The target is a DUF3077 domain-containing protein from Pseudomonas, possibly just one domain of it: MPDSCPNYLAKMLPSLNPAEAAELVPSVGALKALGLEDNSQFTAALYLMEMLKATTEAELDMHMNQGKGFAEGLSCAKQISSSMCVSLCDLFDEAAQRGRLRIAA

The starting binder is a nanobody, numbered sequentially along its chain: EVQLLESGGGLVQPGGSLRLSCAASGRSLSNSIMAWFRQAPGKERELVSEISFLGSTRYADSVKGRFTISRDNSKNTLYLQMNSLKPEDTAVYYCNALLGEDGDAVDYWGQGTLVTVSS

A model of the two together, with the target as the first chain:
């Protein structure tokens, strides 16, 4: 199993059910592959959790934009490169896409 | 180092109310997920409720509508308001905080506070 397996998620996100874990696994896998500094990675994961819990598209978009704002703040502070910032923002866009499918269902 | 101290447990009659508190020290928990768990004798510890760093909440079906989780980041404190208590709610209640440390997520736990619901 990849490093983003359910055991890692359960430690970070104790309330996940199997469907929520399945939605989150691709995003956590992509997040860990970026190699962010530990606090930045955990904070990004917190925003992914908020998106997962969103029940409306408005909530989902709000949390997606909070995550993107966090990524741009790291870039502005020179903690990550411009290309890393784009990758992290794309990660939030893809997580939002999964969330929209869930909310529309 | 984070320390979590629960309080507010006790003996209460069915239908009664209790308010649990969990005071955190050592580190601000504003960037954490906090939760209440409970463990009845002979049973596995189960999640009761959790609250995110942004205030969104989740509840176990068995307590939904009766329990309310909240947090006050200025006091570094987590709360659980328990209303309409039932004998089935009898358990040791534990405060939990999840934080990022050493490239991972690390749990901190309190020692627990006993809630007994009995006539």
């Amino acid at each position: 199993m990849p490093d983003s397996c359910p055991n890692y998620l359960a430690k970070m996100l104790p309330s996940l059910n199997p469907a929520e874990a399945a939605e989150l696994v691709p995003s956590v896998g992509a997040l860990k592959a970026l190699g962010l500094e530990d606090n930045s990675q955990f904070t990004a994961a917190l925003y992914l959790m908020e998106m997962l819990k969103a029940t409306t598209e408005a909530e989902l978009d709000m949390h997606m934009n909070q995550g993107k704002g966090f990524a741009e703040g790291l870039s502005c502070a020179k903690q990550i490169s411009s290309s890393m910032c784009v990758s992290l923002c794309d990660l939030f866009d893809e997580a939002a896409q999964r969330g929209r499918l869930r909310i529309a269902a | 180092e984070v320390q979590l101290l629960e309080s507010g447990g006790g003996l209460v009659q069915p239908g009664g109310s209790l308010r649990l508190s969990c005071a955190a020290s050592g580190r601000s928990l504003s960037n954490s997920i906090m939760a209440w768990f409970r463990q009845a004798p002979g049973k596995e510890r189960e999640l009761v409720s959790e609250i995110s760093f942004l205030g969104s909440t989740r509840y176990a079906d068995s307590v939904k509508g009766r329990f309310t989780i909240s947090r006050d980041n200025s006091k570094n404190t987590l709360y659980l308001q328990m209303n309409s208590l039932k004998p089935e709610d009898t358990a040791v209640y534990y405060c939990n905080a999840l934080l990022g440390e050493d490239g991972d997520a690390v749990d901190y736990w309190g020692q627990g506070t006993l809630v007994t619901v009995s006539s």

All structures and outcomes here come from computer prediction, not from an assay.

With Leu98Phe, the binder is predicted to grip the target worse than the starting design, our template. Leu98, in CDR3, rests against the target's Lys11 and Met12. The mutant has no reliable pose, so we can only infer that a rigid aromatic ring fits poorly there.

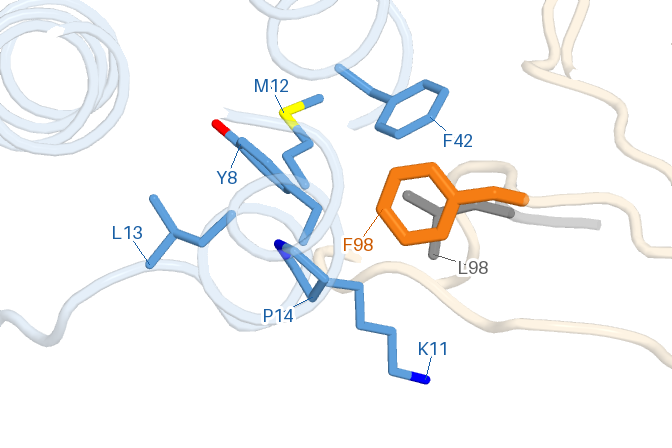
Leu98Phe near the target's Lys11, Met12 and Pro14, with the old side chain gray, the new one orange and target residues blue. Here and below, any dashes link polar atoms that lie close in one sampled model; the discussion ignores those that don't recur across predictions.

Following Ser52Gly in CDR2, the binder is expected to bind more tightly. Ser52 hydrogen-bonds to the target's Glu50, which glycine only brushes, but the backbones of binder residues Phe53 and Leu54 now bond to that glutamate instead. Removing the side chain may let the loop settle around the carboxylate, although the binder's Arg58 stops packing against target Lys53. This mutant becomes the template.

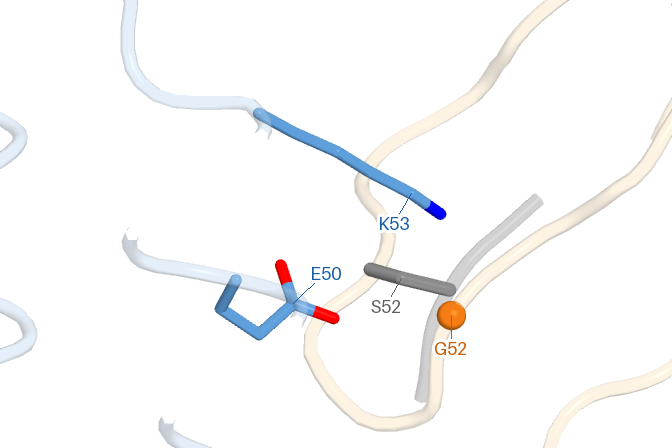
Ser52Gly beside the target's Glu50 and Lys53.

Here Gly52Asp lowers predicted binding sharply, leaving no trustworthy pose. Gly52 lies right by the target's Glu50, so aspartate would probably crowd the site and set one negative charge against another. We keep glycine.

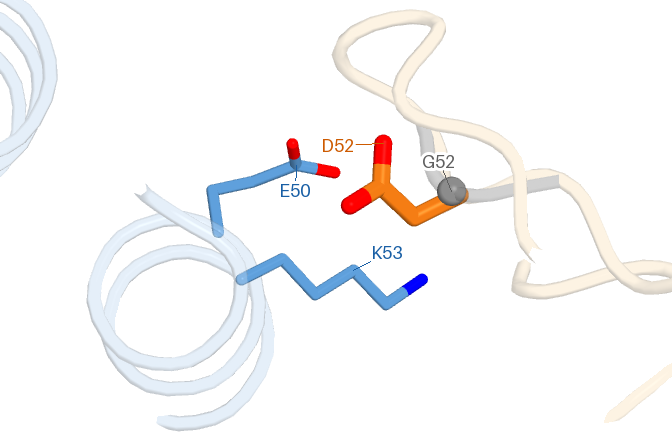
Gly52Asp laid onto the earlier design's pose, with the target's Glu50 and Lys53.

For Asp104Glu in CDR3, predicted affinity is essentially flat. Aspartate packs against the target's Pro6, while the longer glutamate grazes Asn7 and Tyr8. The charge is preserved and the extra reach seems to buy nothing, so the template stands.

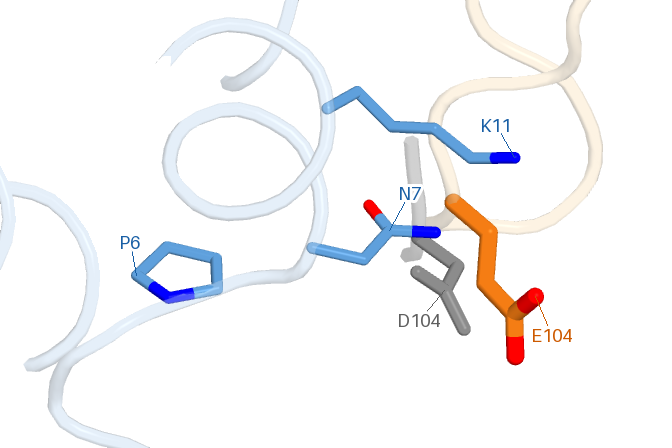
Asp104Glu near the target's Pro6, Asn7 and Lys11.

In terms of binding the target, Gly52Leu presumably makes the binder far inferior to the template. The model cannot place this mutant with confidence. Leucine is uncharged, which suggests that bulk alone is enough to disturb the close approach to the target's Glu50 and Lys53.

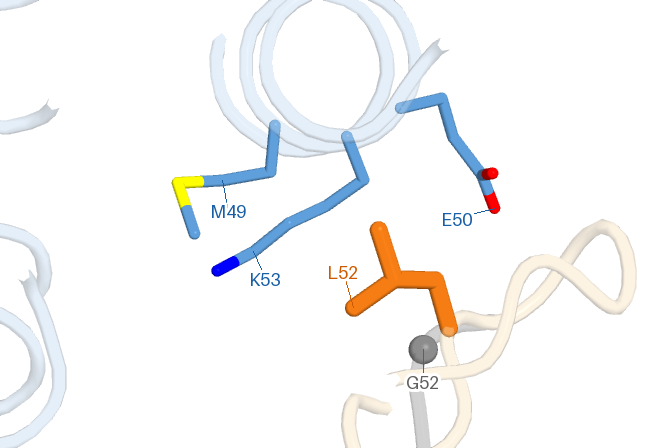
Gly52Leu with the target's Met49, Glu50 and Lys53.

The interaction between the target and the Asn31Gln/Ile33Ala/Ser56Asn/Asp104Tyr mutant is predicted to suffer badly. In the template, Asn31 hydrogen-bonds to the target's Thr43, Ile33 packs against Leu46 and Met49, Ser56 bonds to Glu50 and Lys53, and Asp104 touches Pro6. All three binding loops are altered at once and no dependable pose emerges, so we cannot blame any one change.

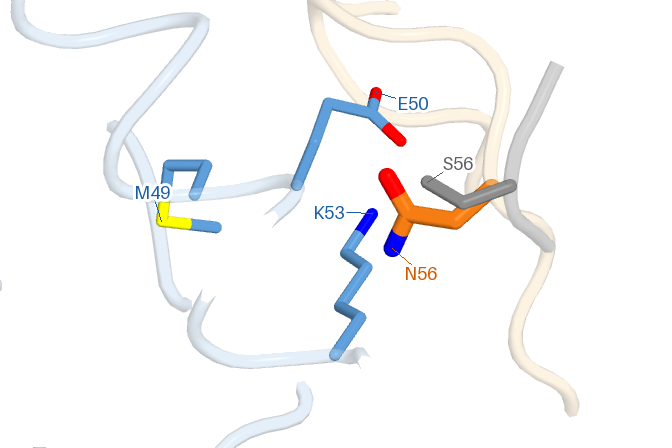
Ser56Asn laid onto the earlier design's pose, with the target's Met49, Glu50 and Lys53.

With Ser32Asn in CDR1, the modelled grip is much worse, and the pose becomes uncertain. Ser32 makes only glancing contact with the target's Leu46, so its contacts do not explain the loss. Perhaps the loop needs a small residue here to hold its shape.

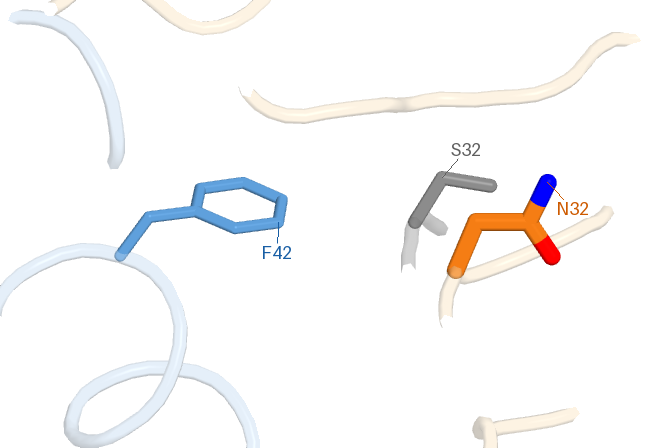
Ser32Asn and the target's Phe42.

Following Asp102Asn in CDR3, the binder is predicted to hold the target more tightly. Both side chains merely skim the target's Asp38, so no new contact accounts for the gain. A plausible reason is electrostatic: asparagine keeps roughly the same shape while removing a negative charge near an acidic residue. This is our new template.

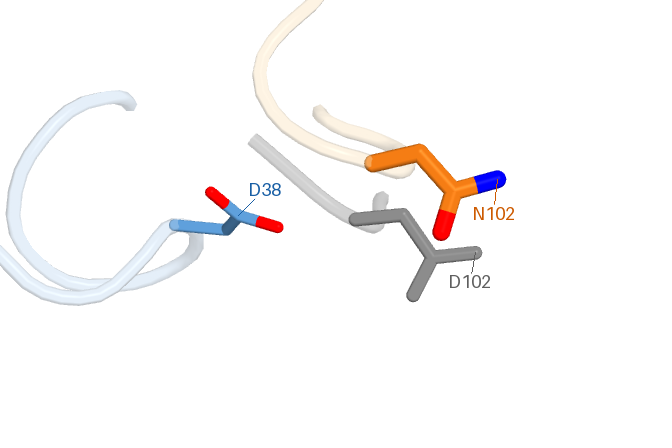
Asp102Asn near the target's Asp38.

Here Gly52Leu, now tried alongside Asn102, again cuts predicted binding severely and gives no credible pose. The change in CDR3 apparently does nothing to make room for a branched hydrophobic side chain beside the target's Glu50 and Lys53.

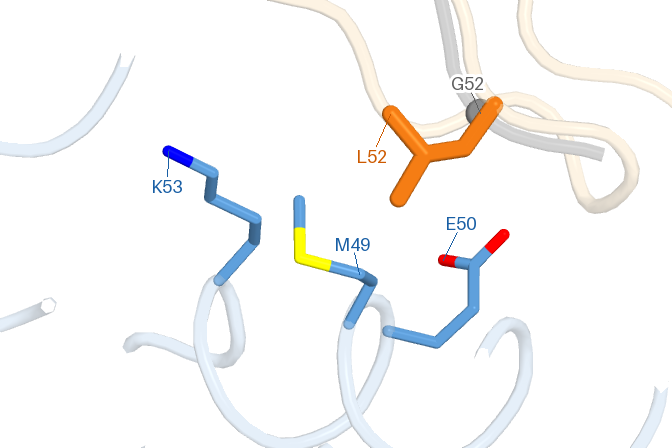
Gly52Leu beside the target's Met49, Glu50 and Lys53.

For Asp104Ile, predicted affinity goes down. In the current template, Asp104 forms a salt bridge with the target's Lys11, though it also lies near the like-charged Asp3. Isoleucine packs against Asn7 instead. New hydrogen bonds appear elsewhere, but the binder's Ser56 loses its bond to target Lys53, and the binder's Gly103 its backbone bond to Asp38. Since glutamate was tolerated earlier, negative charge seems useful here, and we keep Asp104.

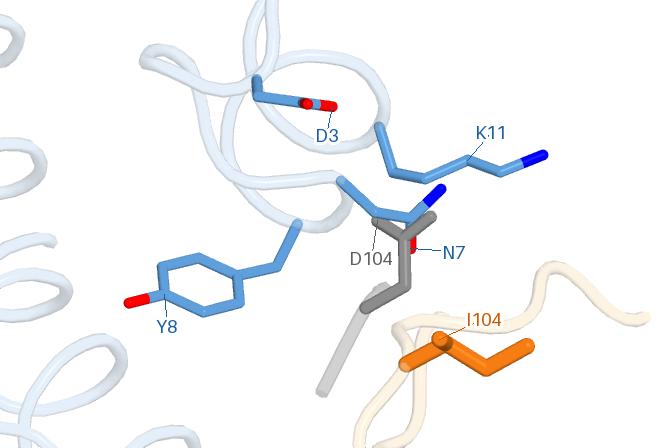
Asp104Ile among the target's Asp3, Asn7, Tyr8 and Lys11.

As for Ser56Asn alone in CDR2, it presumably makes the binder inferior to the template. Serine hydrogen-bonds to both Glu50 and Lys53 of the target. Asparagine keeps a bond to Glu50, adds another from its backbone and reaches His63, but only packs against Lys53. Additional hydrogen bonds do not guarantee an improvement, and a compact hydroxyl may simply fit this spot better than an amide.

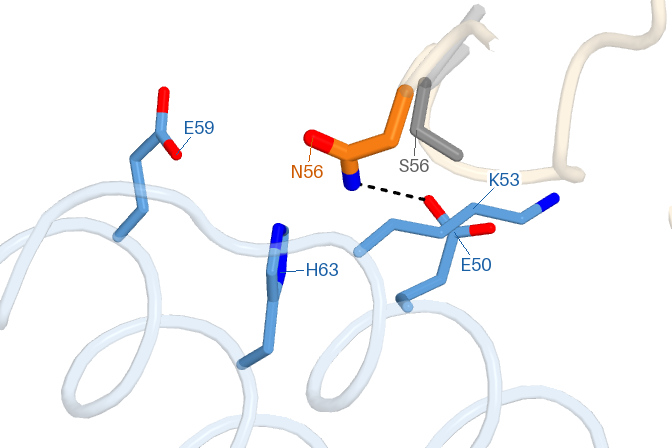
Ser56Asn with the target's Glu50, Lys53, Glu59 and His63.

The interaction between the target and the Ala105Ser mutant is also predicted to suffer. Ala105, in CDR3, leans on the target's Lys11. Serine hydrogen-bonds to the backbone of Tyr8, packs against Tyr8 and Phe42, and bonds to Lys11 through its own backbone. These richer contacts do not explain the decline, although shedding water from a hydroxyl beside aromatic rings may cost more than the bonds repay. Alanine stays.

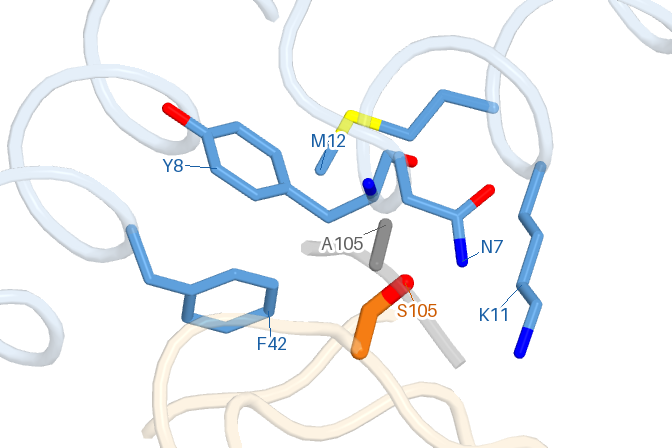
Ala105Ser among the target's Tyr8, Lys11, Met12 and Phe42.

With Ser32Gly/Ser56Ala/Gly103Arg/Ala105Ser, the binder is expected to grip far worse, and its placement is unreliable. The changes remove the Ser56 hydroxyl that bonds to the target's Glu50 and Lys53, and put a long side chain on Gly103, whose backbone bonds to Asp38. Glycine at 32 may also loosen CDR1. Ala105Ser is unfavorable alone, but we cannot apportion this larger loss.

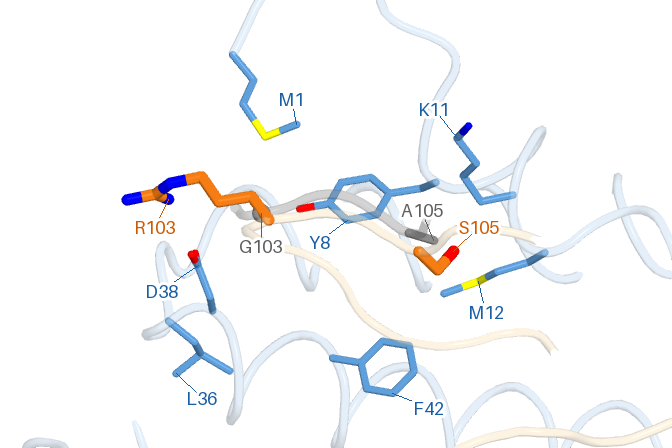
Ala105Ser and Gly103Arg near the target's Tyr8, Lys11, Asp38 and Phe42.

Following Glu50Arg, the binder is predicted to bind much less tightly, with no convincing pose. This is the binder's own Glu50, in CDR2, which hydrogen-bonds to the target's Ser15 and forms a salt bridge with Lys53. Reversing its charge probably turns that attraction into repulsion, so glutamate remains.

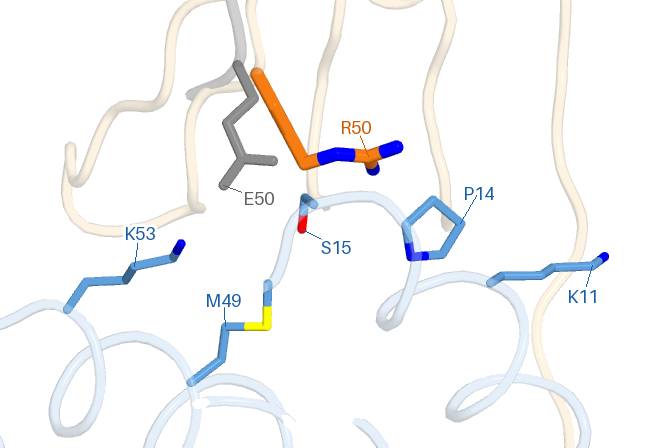
The binder's Glu50Arg near the target's Pro14, Ser15 and Lys53.

Here Ile33Asp/Gly52Ser/Ser56Thr/Asp107Ser raises predicted binding greatly. In CDR1, Ile33 packed against the target's Met12 and Leu46, whereas Asp33 forms a salt bridge with Lys53. Ser52 and Thr56 each hydrogen-bond to the target's Glu50, while the backbone bonds from binder residues 53 and 54 disappear. In CDR3, Asp107 had no steady contact, but Ser107 bonds to the backbone of target Met12 and packs against Pro14.

The binder's Phe37, Glu50 and Leu98 also gain packing against target Ser15, Lys53 and Leu13, respectively. Better charge pairing and a closer fit along the target's loop may both contribute, but this comparison cannot single out one change. All four enter the template.

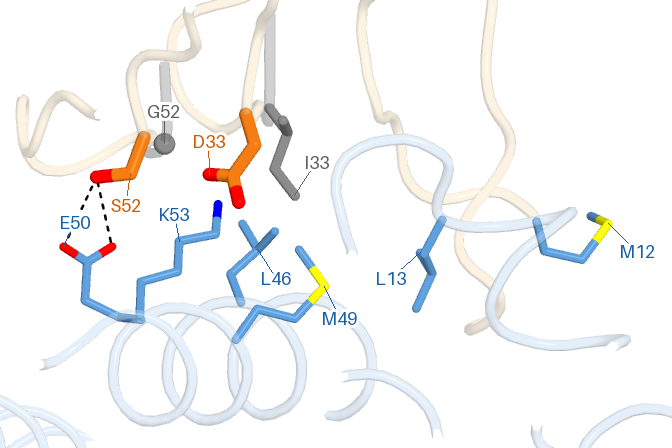
Ile33Asp and Gly52Ser near the target's Met12, Leu46, Glu50 and Lys53.

For Ser52Gly on this template, predicted affinity drops, so serine stays. The hydroxyl's bond to the target's Glu50 is lost, as is the bond from binder Ser107 to target Met12. The binder's Phe53 regains its backbone bond to that glutamate and Thr56 reaches His63, apparently without compensating. The same change helped the starting design, so the choice between these small residues seems to depend on the surrounding sequence.

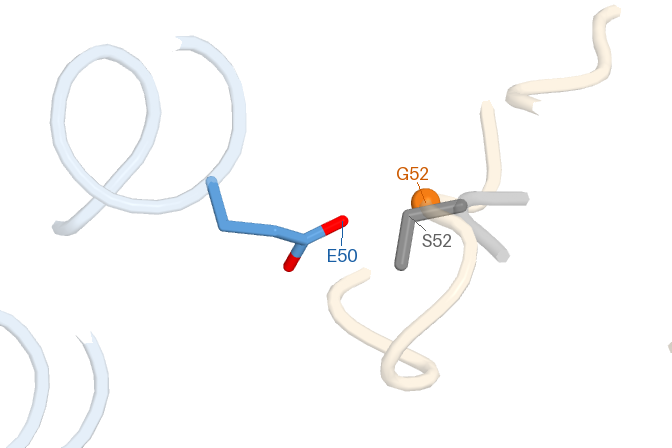
Ser52Gly beside the target's Glu50.

The best design overall is therefore the four-change mutant that introduces Asp33, with Asn102 inherited from earlier. It has a confidently modelled interface and is predicted to bind far better than the start. Because position 52 has returned to serine, its net changes are Ile33Asp/Ser56Thr/Asp102Asn/Asp107Ser.

Its sequence is: EVQLLESGGGLVQPGGSLRLSCAASGRSLSNSDMAWFRQAPGKERELVSEISFLGTTRYADSVKGRFTISRDNSKNTLYLQMNSLKPEDTAVYYCNALLGENGDAVSYWGQGTLVTVSS

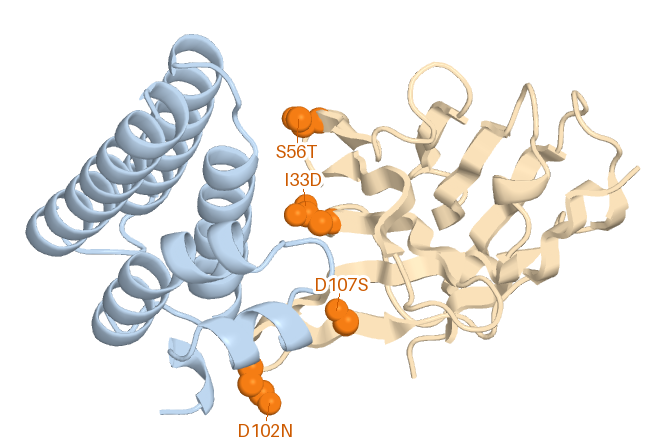
The whole final complex, with the target pale blue, the binder pale orange and side chains that differ from the start as orange spheres.

What the predictions favor for this target is, first, complementary chemistry around its helical Glu50 and Lys53. Acidic side chains at binder positions 33 and 50 pair with the lysine, and small hydroxyl side chains at 52 and 56 bond to the glutamate. Nearby, the binder's Phe53 and Leu54 cover the target's Leu46 and Tyr47, while Asn31 bonds to Thr43 and Arg58 pairs with Glu20, though none of these four is tested alone.

The target's stretch from Met12 to Ser15 is the other anchor, met by Leu98, Ser107 and the framework residues Phe37, Leu47 and Trp109. Elsewhere in CDR3, the models prefer neutral asparagine at 102, alanine at 105 against target Phe42, and an acid at 104, which in the final pose pairs with target Lys32.

The predictions argue against bulk or negative charge at binder position 52, positive charge at 50, asparagine at 32 or 56, phenylalanine at 98, isoleucine at 104 and serine at 105. They also favor rechecking a change once other parts of the binder have been altered, since position 52 prefers glycine in one setting and serine in another.